User: Which surface of the MaoC-like domain-containing protein from Eubacteriales does this antibody Fv cover?

Target: MKYALLQTVEAGASLIPVVKHLNQDKIDMFGVLSGATGSVHVDPVYCANSPFKTTLAHGFLTMAYASEMMELNFGMDWATSGEIEVKFIGQAHPGDTVLTQGTVTKAEERENGLYVECALTVLNQAGGNVMVGTASLIKKK

Starting antibody: VH: QVQLQQWGAGLLKPSETLSLTCAVYGGSISDYKSSWIRQPPGKGLEWIGEIFNGGITYYNPSLKSRVTMSVDTSKNQFSLKVSSVTAADTAVYFCARGEGDEGAMDVWGKGTTVTVSS VL: QSVLTQPPSASGTPGQRVSISCSGSSSFNPDAHVWWYQQLPGTAPKLLIFNNDKRPSGVPDRFSGSKSGTSASLAISGLRSEDEADYYCAAFELSLVATVFGTGTKVTVL

Predicted starting complex, target first:
């Protein structure tokens, strides 16, 4: 995987975003790979009789998109020092398009490198929030 | 119940900067998007811009060069500035908030009438 | 860029059904969700319909929304005098991360 790497790491800088088109096959694949095969994710008949009406993408699948965005922007520094904290405040369904976006909120020199903190959100095609959070890393000198 | 309260100067001269503030009560500003919309007299609604979590902003392209929006999370407030105003900026300005994954702006301020003298 | 076009006016007598169209003038995304607002004179807009056909709590069921392809519609059945207002559709254009409002329809109750 090649990293695009964020060129300017300073407060206010916009991260390179990630756009994903969801379908049931992607949700099922994530379920198999992660072991998360609960009916709300993989059983459309079950979900049709629920308040959701359709299956849901896993919260961790949308969190994986946030991790992908961080890796795209910061490379191995994300892998070695990344921390992420999120709230799952909405749902994503098969057929949705989701946008992961973010902004650098802090870039502070420290003894072990540049401490970088980012705000992030995952939006659906209606402009609604699926997930919000923060992520941090140490960018090595 | 989430409520929005907005304020700011209502009478401006050309070339001045419009500055409006919106306070959020009964909910957190940081978890949802916050929007500004305006309506010139006798005309339709015009979206000005939106702030997402962490101050991530998007603006109407026709206004982008003159608009700045910001968030003060410690006060649970968000703000709009429009620079270099003209008579064309005369409008009622609304703040609004969209909750959850539905995207729709479901909570609105009462509006602030802004008049730019000619 | 994207424009959501509505008829400028619609009218009916009490008890009639009135429908308002909302059409994209360019690359209106057929998968975009549409919402509808009612604006009574001198007031802020109020959400009537979200996600094409869903009503918020407190909105009467005589208001209904629908969407087919690139066109959306708001219907008001059992028209009442208090329904006299301006009505706007809206949608979110994900590629621009922008909200677009329709041109607006003034509903008159005769």
């Amino acid at each position: 995987m090649k990293y695009a790497l964020l060129q300017t790491v300073e407060a206010g800088a916009s991260l390179i975003p990630v756009v994903k088109h969801l379908n049931q096959d992607k949700i099922d694949m994530f379920g198999v790979l992660s072991g998360a095969t609960g009916s709300v994710h993989v059983d459309p008949v079950y979900c049709a009789n629920s308040p959701f009406k359709t299956t849901l993408a896993h919260g961790f699948l949308t969190m994986a998109y946030a991790s992908e965005m961080m890796e795209l922007n910061f490379g191995m520094d994300w892998a070695t020092s990344g921390e992420i904290e999120v709230k799952f405040i909405g749902q994503a369904h098969p057929g949705d398009t989701v946008l992961t976006q973010g902004t650098v909120t802090k870039a502070e020199e420290r003894e072990n490198g540049l401490y970088v903190e980012c705000a992030l959100t995952v939006l659906n095609q209606a402009g609604g929030n699926v997930m919000v959070g923060t992520a941090s890393l140490i960018k090595k000198k | 119940q989430v409520q929005l309260q907005q304020w700011g100067a209502g009478l401006l001269k050309p070339s001045e900067t419009l500055s409006l503030t919106c306070a959020v009560y009964g909910g957190s500003i940081s978890d949802y998007k916050s929007s500004w919309i305006r309506q010139p007299p006798g005309k339709g609604l015009e979206w000005i811009g939106e702030i997402f979590n962490g101050g991530i902003t998007y603006y109407n392209p026709s206004l982008k060069s003159r608009v700045t929006m910001s968030v003060d999370t410690s006060k649970n407030q968000f703000s709009l500035k429009v620079s270099s105003v003209t008579a064309a900026d005369t409008a009622v300005y609304f703040c609004a908030r969209g909750e959850g994954d539905e995207g729709a702006m479901d909570v609105w301020g009462k509006g602030t009438t802004v008049t730019v003298s000619s | 860029q994207s424009v959501l076009t509505q008829p400028p006016s619609a009218s009916g007598t009490p008890g009639q059904r009135v429908s308002i169209s909302c059409s994209g003038s360019s690359s209106f995304n057929p998968d975009a969700h549409v919402w509808w607002y009612q604006q009574l004179p001198g007031t802020a807009p109020k959400l009537l319909i979200f996600n094409n056909d869903k009503r918020p709590s407190g909105v009467p069921d005589r208001f209904s929304g629908s969407k087919s392809g690139t066109s959306a519609s708001l219907a008001i059945s059992g028209l009442r005098s208090e329904d006299e207002a301006d009505y706007y559709c809206a949608a979110f254009e994900l590629s621009l991360v922008a909200t677009v409002f329709g041109t607006g329809t003034k509903v008159t109750v005769l």

Expert: It covers strands bearing the target's T97, L99, T121, L123 and V132, the loop from Q125 to N129, and a patch around G90. Numbering is sequential along each chain. All structures and outcomes here come from prediction rather than measurement.

User: What does the first step, heavy-chain Y58L, do?

Expert: Predicted binding is greatly improved, making this the current lead. In CDR-H2, tyrosine touches and hydrogen-bonds to target Q101, whereas leucine meets target L123. The antibody shifts: heavy-chain F52 trades target L123 for I89 and V132, heavy-chain I56 reaches V132, and a salt bridge to target K87 and a hydrogen bond to Q91 disappear. Better hydrophobic packing may outweigh those polar losses.

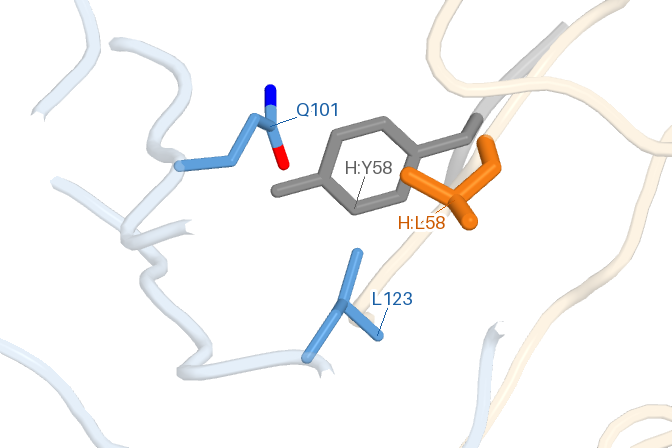
Heavy-chain Y58L near target Q101 and L123, with the old binder laid onto the new pose, the old side chain gray, the new orange and target residues blue. Only one of the repeated predictions is pictured each time, with dashes for its possible hydrogen bonds; the text counts only contacts that most of the models share.

User: And heavy-chain G98R?

Expert: Computed binding goes down sharply. This CDR-H3 glycine has no lasting target contact, and the arginine variant cannot be placed reliably. Contacts don't explain the loss.

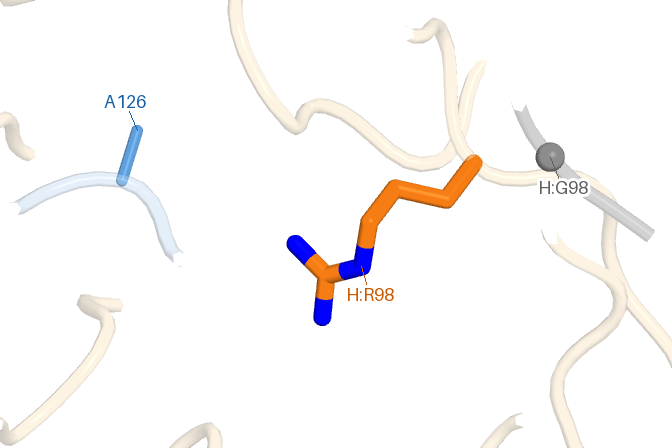
Heavy-chain G98R near target A126.

User: What about heavy-chain N53E + light-chain F92T?

Expert: The pair is predicted to be very damaging. In the current lead, CDR-H2 N53 rests against target V132, and CDR-L3 F92 covers target A126 and G127. The variant's position is uncertain, and either the added charge or the lost ring could be responsible.

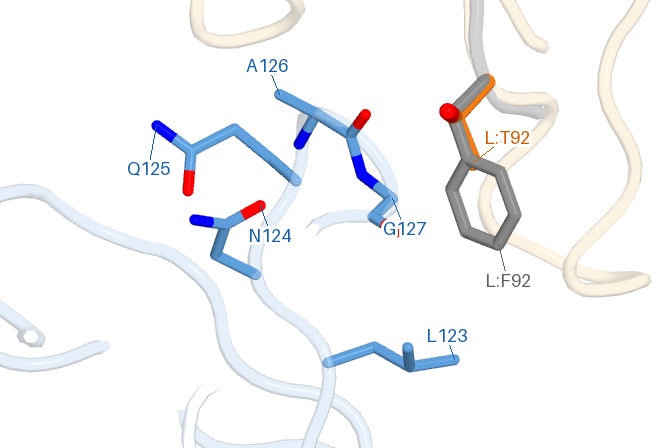
Light-chain F92T, overlaid on the earlier pose, near target L123 through G127.

User: How does light-chain T99Y fare?

Expert: Predicted binding is essentially unchanged, and the replacement is not kept. The CDR-L3 threonine makes no consistent contact, while tyrosine hydrogen-bonds to the backbone of target A126 and G127. Those bonds may only repay the cost of displacing water.

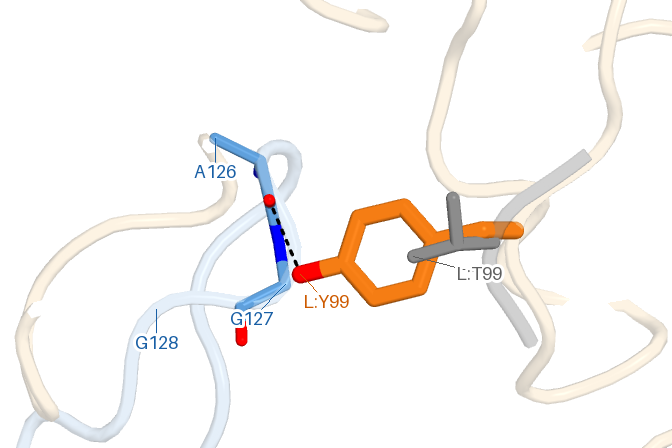
Light-chain T99Y near target A126, G127 and G128.

User: What happens with heavy-chain E102F?

Expert: It is expected to be a much weaker binder. The CDR-H3 glutamate only grazes target A126 through G128, and phenylalanine leaves no dependable arrangement. A hydrophobic ring may be ill suited beside this loop's polar backbone.

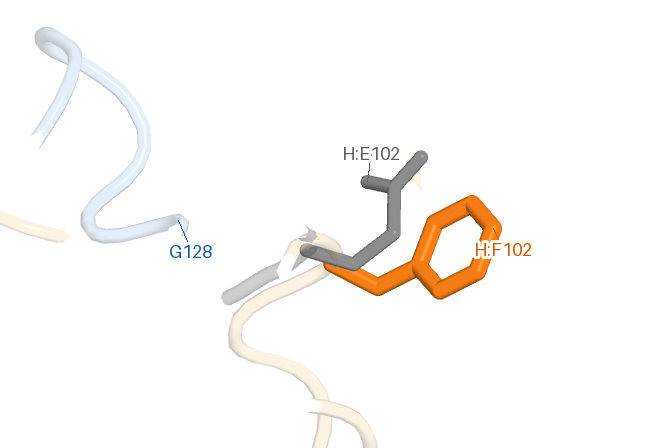
Heavy-chain E102F near target G128.

User: And heavy-chain F52I?

Expert: Predicted binding is greatly reduced. The CDR-H2 phenylalanine lies against target I89, N129 and V132, but with isoleucine the complex is uncertain. Both are hydrophobic, so shape may matter: isoleucine branches right beside the backbone.

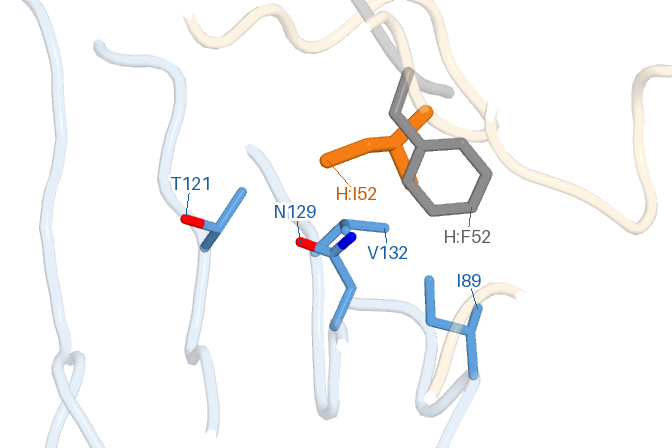
Heavy-chain F52I near target I89, T121, N129 and V132.

User: What does heavy-chain G103Y do?

Expert: It is far inferior by the score. This CDR-H3 glycine brushes target A126 through G128, and the variant has no trustworthy placement. There may be too little room for a ring.

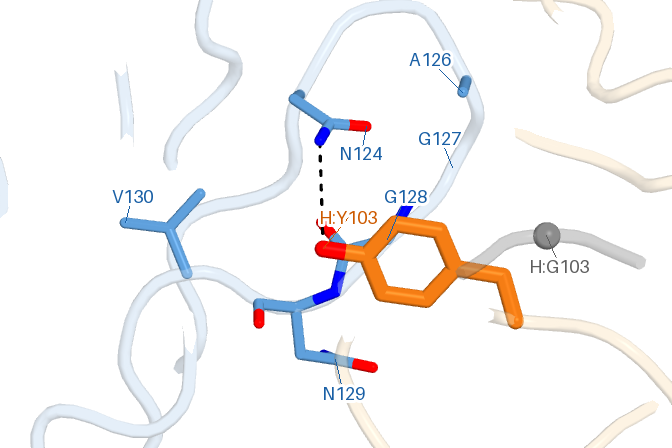
Heavy-chain G103Y near target N124 and A126 through V130.

User: How about light-chain L94Y+V97S?

Expert: Computed binding goes down steeply. In CDR-L3, L94 contacts target T97, L99 and Q125, and V97 also meets target L99. The variant's contacts are uncertain. Hydrophobic cover over L99 may suffer, but neither replacement can be singled out.

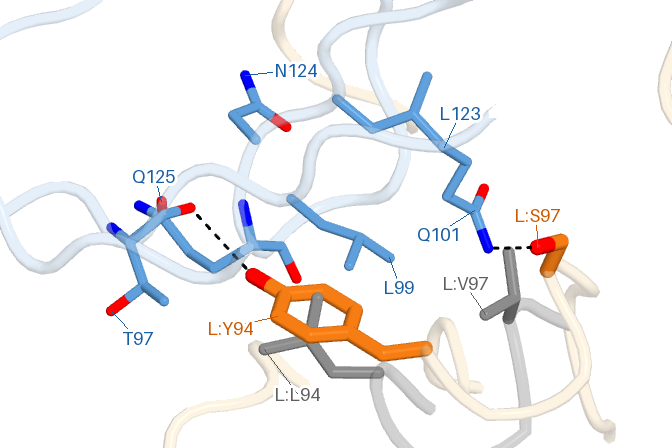
Light-chain L94Y+V97S near target T97, L99, Q101 and L123 through Q125.

User: And heavy-chain D101Y?

Expert: This step is predicted to be highly damaging. The CDR-H3 aspartate sits against target I89, while tyrosine yields no reliable complex. A ring might seem a suitable partner for isoleucine, so that contact doesn't explain the result.

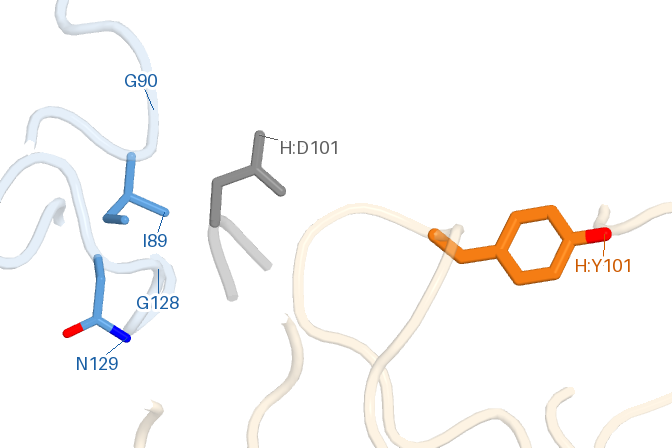
Heavy-chain D101Y, overlaid on the earlier pose, near target I89, G90, G128 and N129.

User: What comes of heavy-chain L58M?

Expert: It is expected to be a far weaker binder. Leucine touches target L123, and methionine leaves the antibody's placement in doubt. Since tyrosine also trails leucine, a compact, branched hydrophobic side chain seems to fit best.

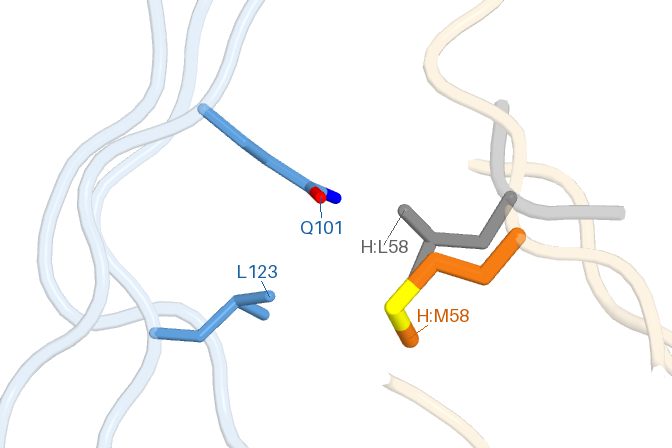
Heavy-chain L58M near target Q101 and L123.

User: What about light-chain L94M?

Expert: Computed binding goes up, and this becomes the current lead. Methionine keeps leucine's contacts with target T97, L99 and Q125 and adds V98 and N124, while light-chain F92 gains target L99. The longer, flexible side chain probably settles more closely along the strands.

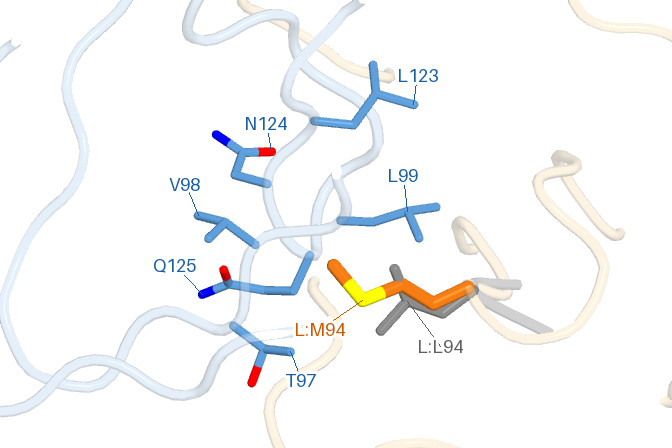
Light-chain L94M near target T97 through L99 and L123 through Q125.

User: And heavy-chain K33R + light-chain F92L?

Expert: Predicted binding is sharply reduced. CDR-H1 K33 hydrogen-bonds to the backbone of target G127, and light-chain F92 covers target L99, A126 and G127. The variant cannot be positioned with confidence. Charge and hydrophobicity are preserved, suggesting that shape matters at one or both sites.

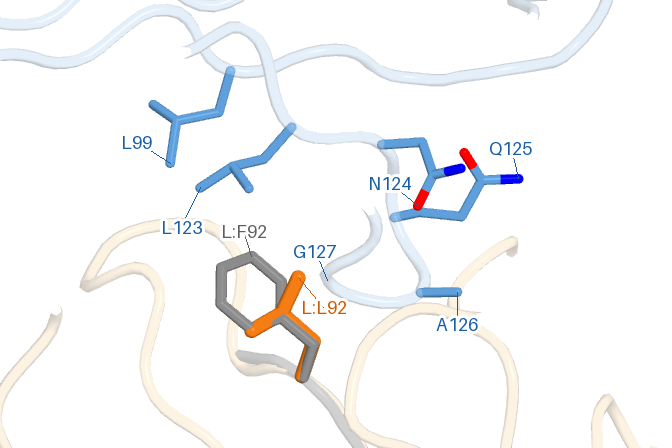
Light-chain F92L, overlaid on the earlier pose, near target L99 and L123 through G127.

User: How does light-chain H33Q+M94T fare?

Expert: It is much inferior by the score. CDR-L1 H33 meets target A126, and light-chain M94 spans target T97 through L99, N124 and Q125. No dependable contacts emerge for the variant. Short, polar threonine may cover less surface, though glutamine could also contribute.

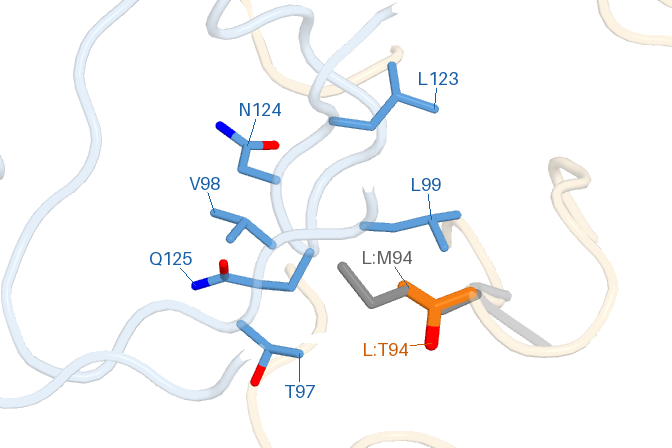
Light-chain M94T, overlaid on the earlier pose, near target T97 through L99 and L123 through Q125.

User: What about heavy-chain I56P + light-chain H33Y?

Expert: The pair is predicted to be advantageous and joins the current lead. In CDR-H2, isoleucine touches target T121 and V132, whereas proline lies against A119, L120 and T121. Nearby, heavy-chain G54 gains a backbone-to-backbone hydrogen bond with target G133, and heavy-chain D101 reaches target G90. Tyrosine keeps histidine's contact with target A126 and adds Q125. Proline may steady its loop while the larger ring covers more surface, but their contributions cannot be separated.

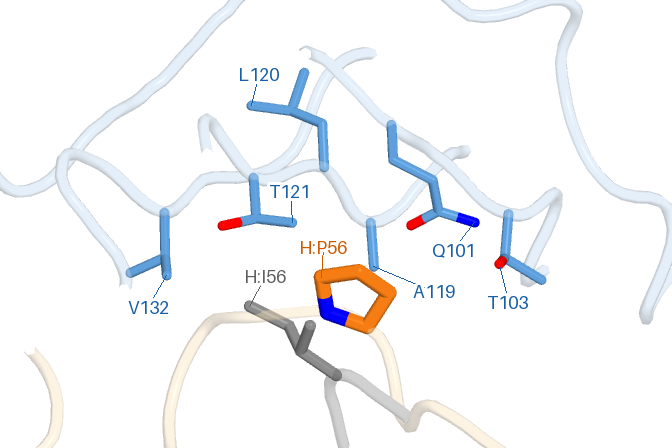
Heavy-chain I56P near target Q101, T103, A119 through T121 and V132.

User: What does heavy-chain G103Y do in this background?

Expert: Computed binding again goes down sharply. Where glycine skims target A126 through G128, tyrosine presses against G127. Heavy-chain K33 gains a hydrogen bond to target N129, but heavy-chain G100 loses one, and heavy-chain D101 leaves target I89. The added bulk may displace CDR-H3.

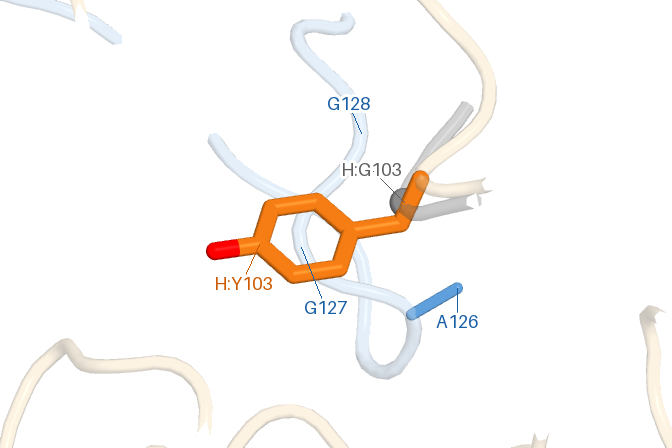
Heavy-chain G103Y near target A126, G127 and G128.

User: And heavy-chain F52L?

Expert: It is predicted to be tolerated, with no clear gain, so phenylalanine stays. Leucine retains target N129 but loses I89 and V132. Heavy-chain K33 and G103 gain hydrogen bonds to target N129 and A126, respectively, and light-chain M94 picks up target N124. Heavy-chain G100 loses a bond to N129, and heavy-chain D101 leaves target G90. These exchanges may balance out, with leucine's more distant branch fitting where isoleucine's does not.

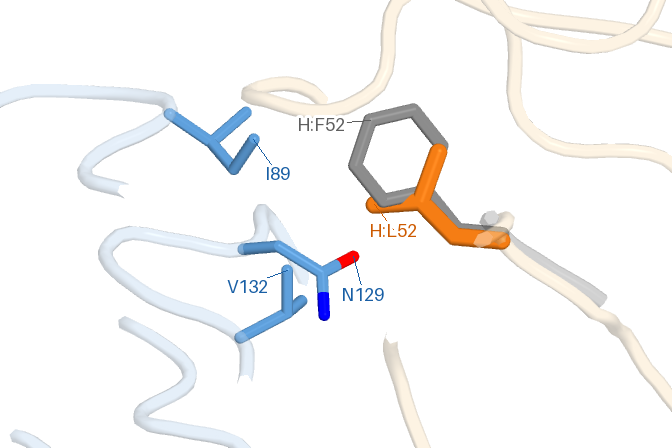
Heavy-chain F52L near target I89, N129 and V132.

User: Which design is best overall?

Expert: It carries heavy-chain I56P+Y58L and light-chain H33Y+L94M. It is expected to be a much stronger binder than the start, and its interface is confidently predicted.

Final antibody: VH: QVQLQQWGAGLLKPSETLSLTCAVYGGSISDYKSSWIRQPPGKGLEWIGEIFNGGPTLYNPSLKSRVTMSVDTSKNQFSLKVSSVTAADTAVYFCARGEGDEGAMDVWGKGTTVTVSS VL: QSVLTQPPSASGTPGQRVSISCSGSSSFNPDAYVWWYQQLPGTAPKLLIFNNDKRPSGVPDRFSGSKSGTSASLAISGLRSEDEADYYCAAFEMSLVATVFGTGTKVTVL

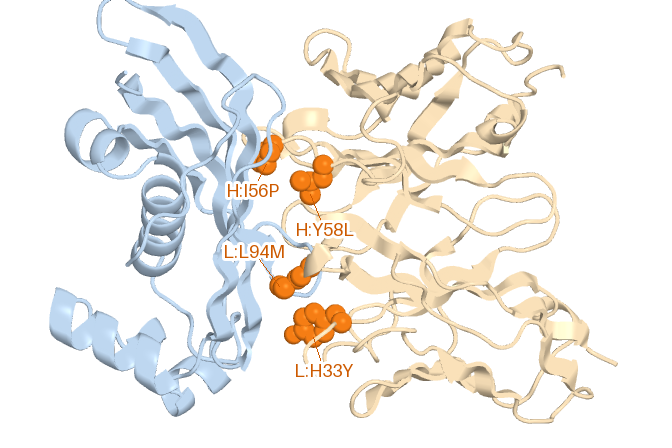
The final complex, with the target pale blue, the antibody pale orange and the replaced side chains as orange spheres.

User: What does this target want from a binder?

Expert: The predictions favor aromatic cover over the target's Q125 to G127 stretch, from light-chain Y33, W35 and F92, and hydrophobic contact with target L99, from light-chain V97 and flexible M94. On the heavy chain, they favor phenylalanine or leucine at 52, proline at 56 when paired with light-chain Y33, and leucine at 58, although L58 is not among the final contacts. Heavy-chain K33, G54 and G100 supply hydrogen bonds to the target's backbone.

They disfavor bulky replacements at heavy-chain 98 and 101 through 103, isoleucine at 52 and methionine at 58. Removing the light-chain F92 ring also looks risky, though that evidence comes only from paired replacements.